Researcher: The target is an RlpA-like protein double-psi beta-barrel domain-containing protein from Bradyrhizobium.

Target sequence: MRAQTTLFFSMACFSFSAFSVAHAESGLASYYGYGKAGKGELTCAHRTRPFGSVLKVSYSGRTIQCRVNDRGPFIRGRIVDLSVPAARALGMMSAGVVRVSVE

Starting nanobody, numbered sequentially along the chain: QVQLVESGGGLVQAEGSLRLSCLVSGDIFSIDLMGWYRQAPGKQREFVARILGGGIIDYADSVRGRFTISKDNSKKTLYLQMGSLQPEDTAVYYCRLPSYGDYWGQGTQVTVSS

Structure prediction before any mutation:
Amino acid sequence: MRAQTTLFFSMACFSFSAFSVAHAESGLASYYGYGKAGKGELTCAHRTRPFGSVLKVSYSGRTIQCRVNDRGPFIRGRIVDLSVPAARALGMMSAGVVRVSVE
Amino acid sequence: QVQLVESGGGLVQAEGSLRLSCLVSGDIFSIDLMGWYRQAPGKQREFVARILGGGIIDYADSVRGRFTISKDNSKKTLYLQMGSLQPEDTAVYYCRLPSYGDYWGQGTQVTVSS
Repeated sequence: MRAQTTLFFSMACFSFSAFSVAHAESGLASYYGYGKAGKGELTCAHRTRPFGSVLKVSYSGRTIQCRVNDRGPFIRGRIVDLSVPAARALGMMSAGVVRVSVE
Repeated sequence: QVQLVESGGGLVQAEGSLRLSCLVSGDIFSIDLMGWYRQAPGKQREFVARILGGGIIDYADSVRGRFTISKDNSKKTLYLQMGSLQPEDTAVYYCRLPSYGDYWGQGTQVTVSS
């Protein structure tokens, strides 16, 4: 009986596939002040991601990371609010509202 | 330090109007990014209206078309014009300045009687 050996190769495929799920979402980003008036802190608001978690936010070929420190936005179509430093680093200041990918 | 003081709350009949003011004092340069929140008895604090970057204004769906947020930078004052008030608008209203830390006012009570 050699099905056991074949199953071990299948187990190797099984062991990595269970955790390849991405947590990306697509939607609109806006920016608002979050946290201390200060230099360079990249923070964001998100409806459900844990406080202290770090989101990767992508727009027009740029990616930034921001630490979740607030809830919201509570506006249809919006998925993240960025702090001013985060929005500046993402290059979205003049547009005000842009479509992003969040991971 | 920064202080936020709300005023303009009170008792009003349904369909009435109120204007709330939030005076900001202390070492700040602008009130460009501010908002209003409210908390009814037994409920969590909820978003009402805010002024965002790029001059964008957001309203909660429950107040859109009835409330107007505005500001006067020279007076460092945020306003909320509330019209067509209903009993469900009864709450303590807070202004928030998140840009220099996360500052909240002490709140002003709005009570709408039927």

Modeller: All structures and effects on binding here are a model's predictions, not measurements.

Researcher: Is I51P in the binder predicted to be deleterious to binding?

Modeller: Yes, severely. Binder Ile51, in CDR2, has no consistent contact with the target, yet with proline the model cannot place the nanobody reliably. Proline restricts the backbone and removes an amide hydrogen, so it may distort the neighbouring binding residues. The starting design remains the reference, our best so far.

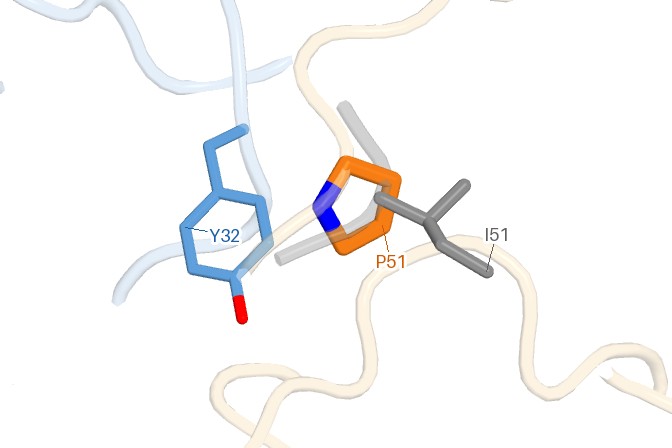
I51P is overlaid on the reference pose near target Tyr32, with the old side chain gray, the new one orange and the target blue. Each close-up shows one of several predicted models, with close polar atoms joined by dashes; the text goes by what most predictions agree on, which may be fewer bonds.

Researcher: Will the target be bound less tightly after L33F and S99T together?

Modeller: No, more tightly, by prediction. In CDR1, binder Leu33 rests against target Tyr32 and Gly33; phenylalanine keeps those and reaches Tyr31, Tyr34 and Val84. In CDR3, binder Ser99 only grazes target Gly33 and Gly35, whereas threonine sits against Tyr34. Extra nonpolar surface plausibly suits this tyrosine-rich patch, though neither mutation can take sole credit. Both enter the reference.

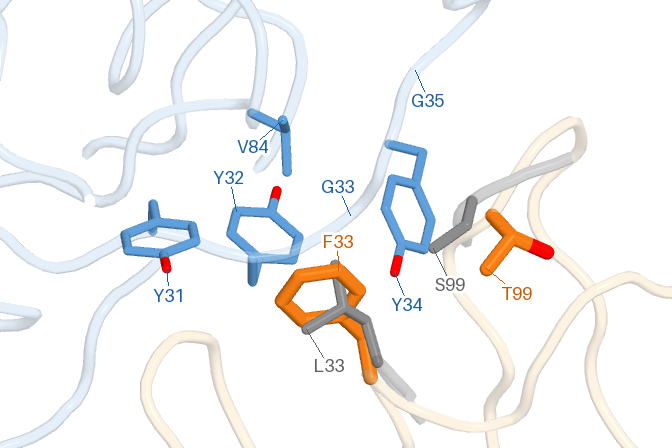
L33F and S99T are shown with target Tyr31 through Gly35 and Val84.

Researcher: So if I introduce S30D and Y59F, does binding go down?

Modeller: No, predicted binding holds about steady. Binder position 30, in CDR1, makes no lasting target contact as serine or aspartate. Binder position 59, in CDR2, just brushes target Ile75 with either ring. Both seem too peripheral for the added charge or lost hydroxyl to matter, and neither mutation is kept.

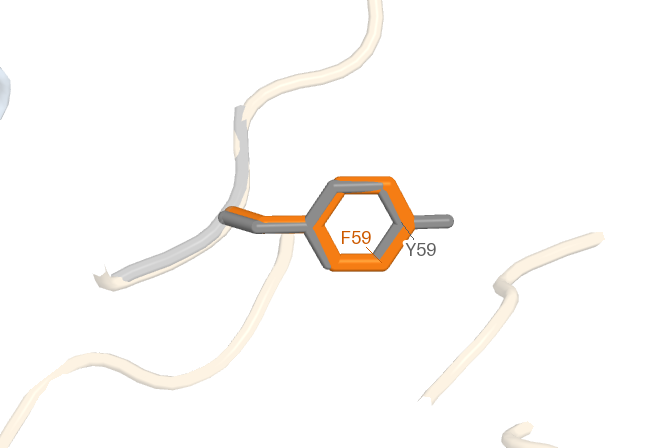
Y59F is shown, with no target residue close enough to draw.

Researcher: Is G53D deleterious to binding?

Modeller: Yes, the predicted loss is large. Binder Gly53, in CDR2, forms a backbone-to-backbone hydrogen bond with target Tyr31, and with aspartate no trustworthy complex emerges. Such a close approach may leave no room for a side chain, or may need a backbone shape that favors glycine. Gly53 stays.

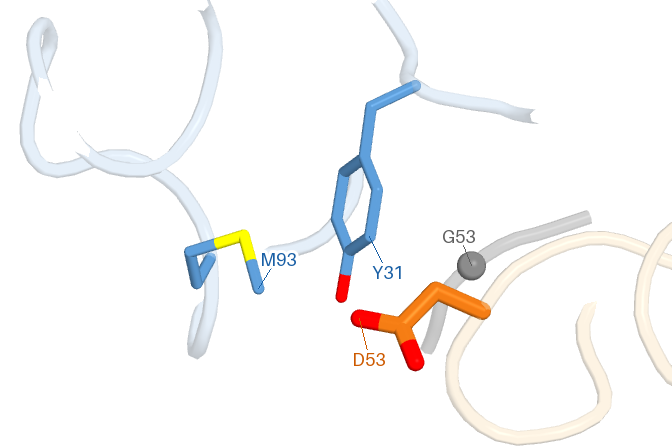
G53D is overlaid on the reference pose beside target Tyr31 and Met93.

Researcher: Will the target be bound less tightly after F33N?

Modeller: Yes, far less tightly, the model suggests. Binder Phe33 covers the target's Tyr31 to Tyr34 stretch and Val84, while the asparagine design has no dependable binding position. A small polar amide is probably a poor substitute for a hydrophobic ring among those side chains. We keep Phe33.

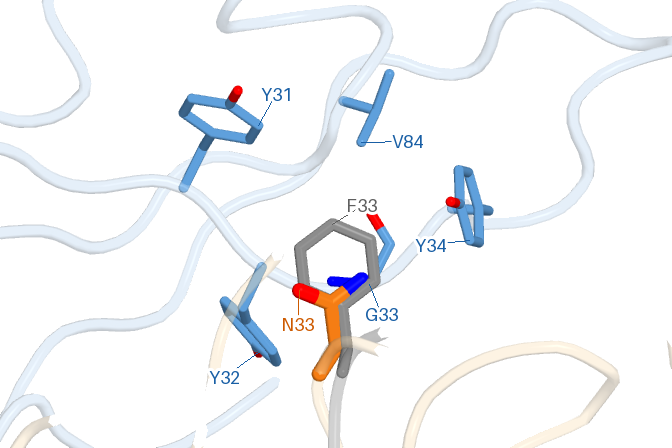
F33N is overlaid on the reference pose with target Tyr31 through Tyr34 and Val84.

Researcher: If I introduce L52I, does binding go down?

Modeller: No, it is predicted to go up. In the reference, binder Leu52 of CDR2 only skims target Ser30, Tyr31, Tyr32 and Arg78. Isoleucine settles against Tyr32. The residues are equal in size and both hydrophobic, so branching nearer the backbone probably gives a better fit to that ring. Ile52 joins the reference.

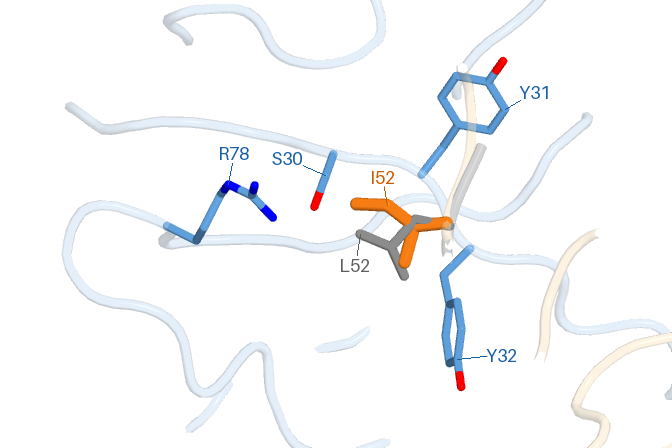
L52I is shown with target Ser30, Tyr31, Tyr32 and Arg78.

Researcher: Is R50F deleterious to binding?

Modeller: Yes, strongly so in the prediction. Binder Arg50, in CDR2, lies against target Tyr32 and forms a salt bridge with Asp81, despite the nearby positive charge of target Arg78. With phenylalanine, the model finds no convincing arrangement. Losing the salt bridge likely outweighs any relief from repulsion, so Arg50 stays.

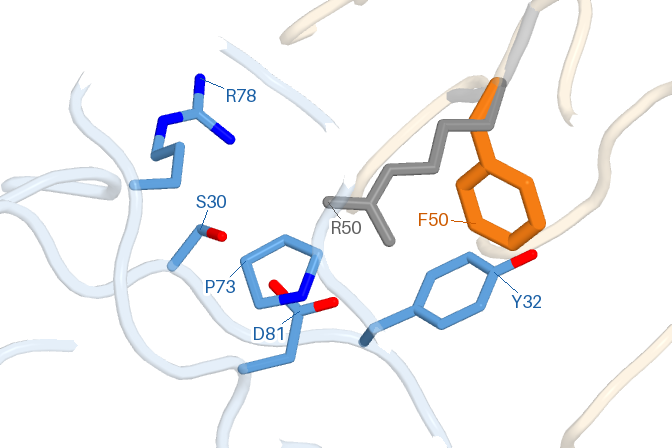
R50F is overlaid on the reference pose among target Ser30, Tyr32, Pro73, Arg78 and Asp81.

Researcher: Will the target be bound less tightly after R50Y?

Modeller: Yes, much less tightly by prediction, again without a reliable complex. Tyrosine can donate a hydrogen bond, but it cannot reproduce binder Arg50's charge pairing with target Asp81. Both aromatic replacements suggest that this site wants a flexible, positive side chain. The reference is unchanged.

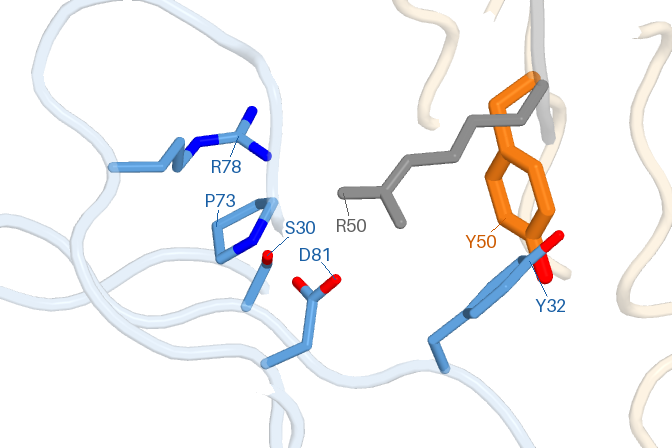
R50Y is overlaid on the reference pose among target Ser30, Tyr32, Pro73, Arg78 and Asp81.

Researcher: So if I introduce F33Y, does binding go down?

Modeller: Yes, predicted binding drops sharply. Binder Tyr33 touches target Tyr31, Tyr32, Gly33 and Val84, just as Phe33 now does, so the contacts don't explain it. The added hydroxyl may be costly to bury, which would fit the result with polar asparagine. Phe33 is retained.

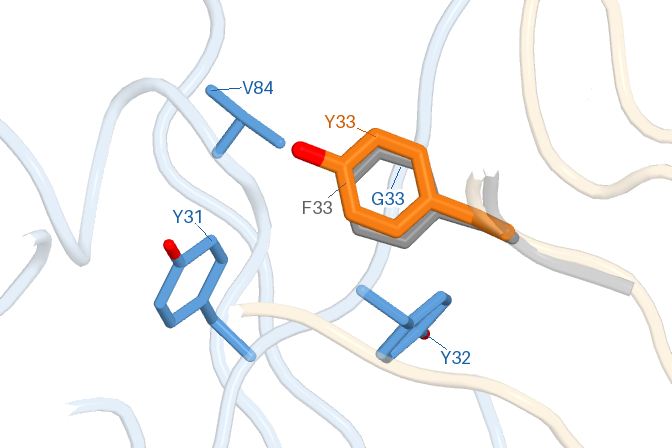
F33Y is shown with target Tyr31, Tyr32, Gly33 and Val84.

Researcher: Is P98L deleterious to binding?

Modeller: No, it is predicted to be advantageous. Binder Pro98, in CDR3, rests on target Tyr32 and Tyr34, with a backbone-to-backbone hydrogen bond to Tyr34. Leucine keeps that bond and the Tyr32 contact but gives up the packing against Tyr34. The gain isn't evident from those contacts; perhaps a freer backbone or longer side chain fits better. Leu98 goes into the reference.

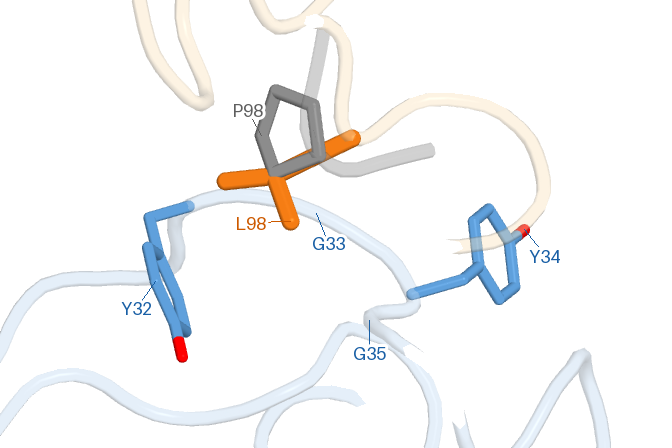
P98L is shown with target Tyr32, Gly33, Tyr34 and Gly35.

Researcher: Will the target be bound less tightly after G54L?

Modeller: Yes, the expected weakening is large. The backbone of binder Gly54, in CDR2, hydrogen-bonds to target Tyr31, and with leucine the model cannot settle on a complex. A bulky side chain may crowd the target or disfavor the turn that positions this bond. Gly54 stays.

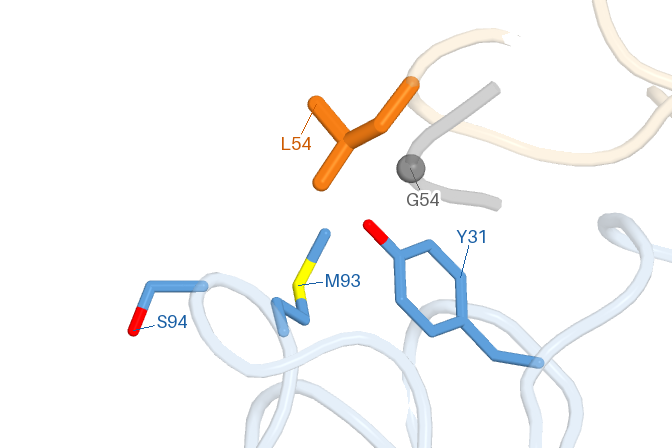
G54L is overlaid on the reference pose near target Tyr31, Met93 and Ser94.

Researcher: If I introduce G53E, does binding go down?

Modeller: Yes, it falls steeply in the prediction. The reference has binder Gly53's backbone bond to target Tyr31, while the glutamate design has no credible placement. A longer acid does no better than aspartate, consistent with a need for glycine, although charge could also contribute. The mutation is dropped.

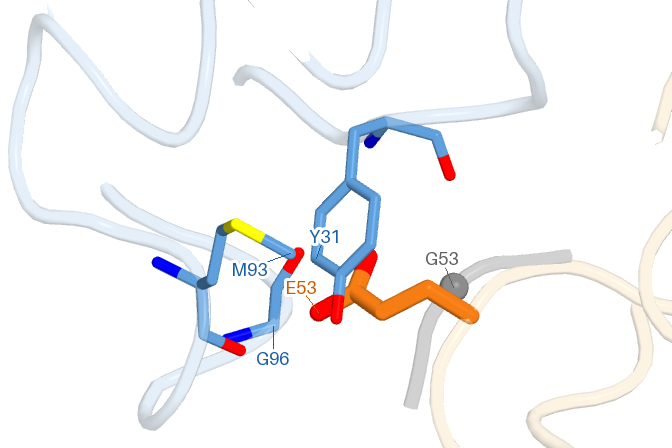
G53E is overlaid on the reference pose near target Tyr31, Met93 and Gly96.

Researcher: Is R96N deleterious to binding?

Modeller: Yes, highly deleterious, according to the model. Binder Arg96, in CDR3, forms a salt bridge with target Asp70, and with asparagine the binding position becomes uncertain. Being shorter and neutral, asparagine presumably lacks both the reach and the charge for that partner. We keep Arg96.

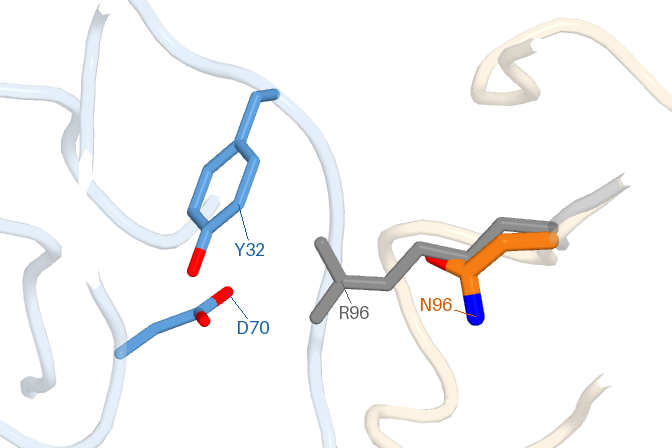
R96N is overlaid on the reference pose with target Tyr32 and Asp70.

Researcher: Will the target be bound less tightly after G53I and L98F together?

Modeller: Yes, far less tightly, as modelled. In the reference, binder Gly53 bonds to the backbone of target Tyr31, while binder Leu98 meets target Tyr32 and bonds to Tyr34's backbone. The double mutant yields no reliable complex. Earlier results make the loss of glycine the likelier cause, but Phe98 cannot be judged separately. Neither is kept.

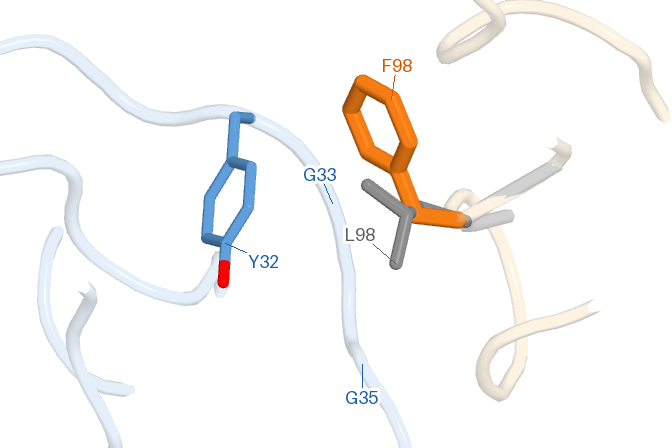
L98F is overlaid on the reference pose with target Tyr32, Gly33 and Gly35.

Researcher: So if I introduce D58E, does binding go down?

Modeller: Yes, predicted binding drops a long way. Binder Asp58, in CDR2, lies against target Ile75 and forms a salt bridge with Arg78. Glutamate preserves the charge, yet the model cannot place this design with any certainty. The extra methylene probably puts the carboxylate out of position in a snug site. Asp58 stays.

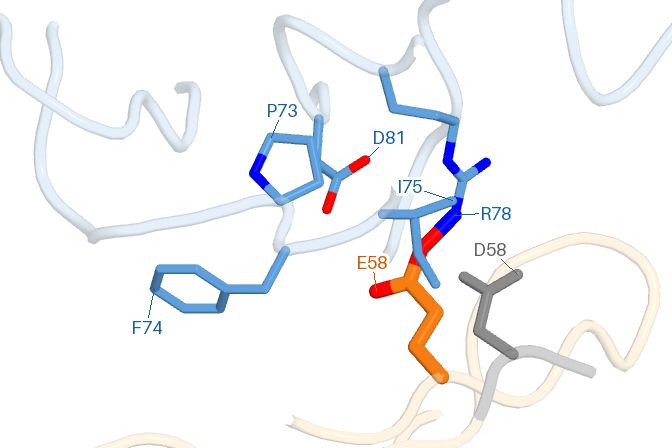
D58E is shown with target Pro73, Phe74, Ile75, Arg78 and Asp81.

Researcher: Is the combination of I52L and T99Y deleterious to binding?

Modeller: Yes, it is predicted to be deleterious. Binder position 52 contacts target Tyr32 either way, and binder Tyr99 leans on target Tyr34, which Thr99 now only grazes. Binder Phe33 gains contact with target Tyr34, and binder Leu98 with target Gly33, but binder Ile56 loses target Gly96. Binder Arg96 approaches the like-charged target Lys36, while binder Asp102 moves away from target Asp70.

These mixed changes give no clear explanation. Undoing the favorable L52I may contribute, and Tyr99's own effect is unknown. The reference stands.

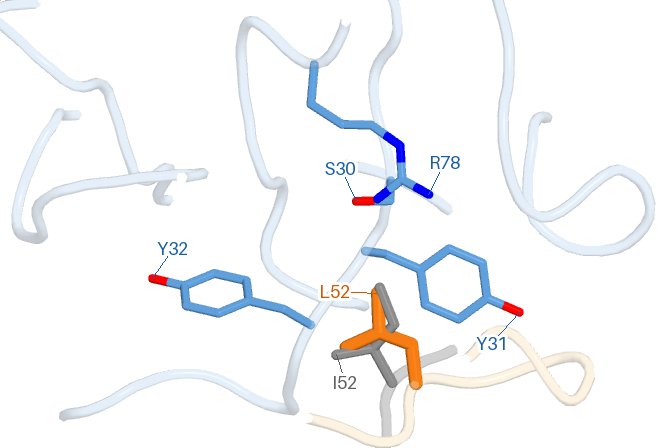
I52L is shown with target Ser30, Tyr31, Tyr32 and Arg78.

Researcher: Will the target be bound less tightly after F33I and G53P?

Modeller: Yes, much less tightly, by prediction. The pair replaces binder Phe33, which spans target Tyr31, Tyr32, Gly33 and Val84, and binder Gly53, which bonds to target Tyr31. No convincing complex results. Proline could well disrupt the glycine turn by itself, so this says little about Ile33. Neither mutation is adopted.

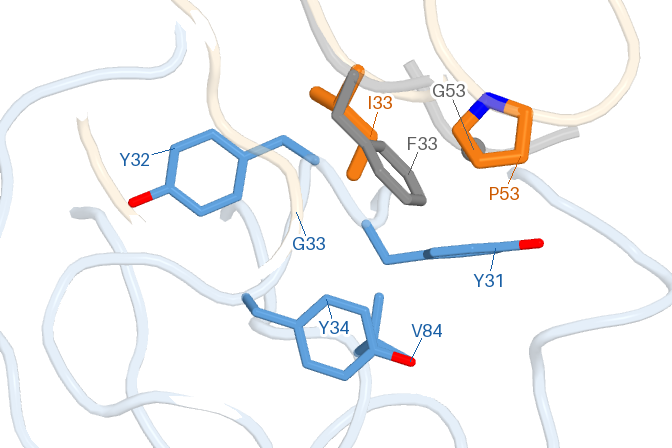
F33I and G53P are overlaid on the reference pose with target Tyr31 through Tyr34 and Val84.

Researcher: Which design is best overall?

Modeller: The one carrying L33F, L52I, P98L and S99T. Its predicted binding is far better than the starting nanobody's, and its interface is modelled with confidence.

Final sequence: QVQLVESGGGLVQAEGSLRLSCLVSGDIFSIDFMGWYRQAPGKQREFVARIIGGGIIDYADSVRGRFTISKDNSKKTLYLQMGSLQPEDTAVYYCRLLTYGDYWGQGTQVTVSS

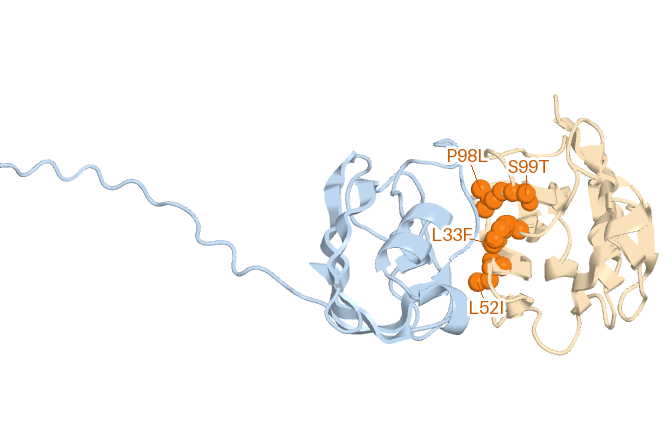
The final complex shows the target in pale blue and the binder in pale orange, with side chains that differ from the start as orange spheres.

Researcher: What does this target want from a binder?

Modeller: The predictions favor well-fitted hydrophobic side chains around target Tyr32: phenylalanine at binder position 33, isoleucine at 52 and leucine at 98. Thr99 accompanies them, though its own benefit is unresolved. They also favor glycines at binder positions 53 and 54, whose backbones bond to target Tyr31, and matched charges: binder Arg50 with target Asp81, binder Asp58 with target Arg78, and binder Arg96 with target Asp70.

Other modelled contacts are untested by mutation, including binder Phe47 on target Phe74 and Ile75, binder Ile56 on target Gly96 and Val97, and a salt bridge from binder Asp61 to target Arg76.

In the binder, the predictions argue against polar groups at 33, proline at 51, side chains at 53 or 54, and neutral replacements for Arg50 or Arg96. Even a change as small as lengthening Asp58 by one carbon is strongly disfavored.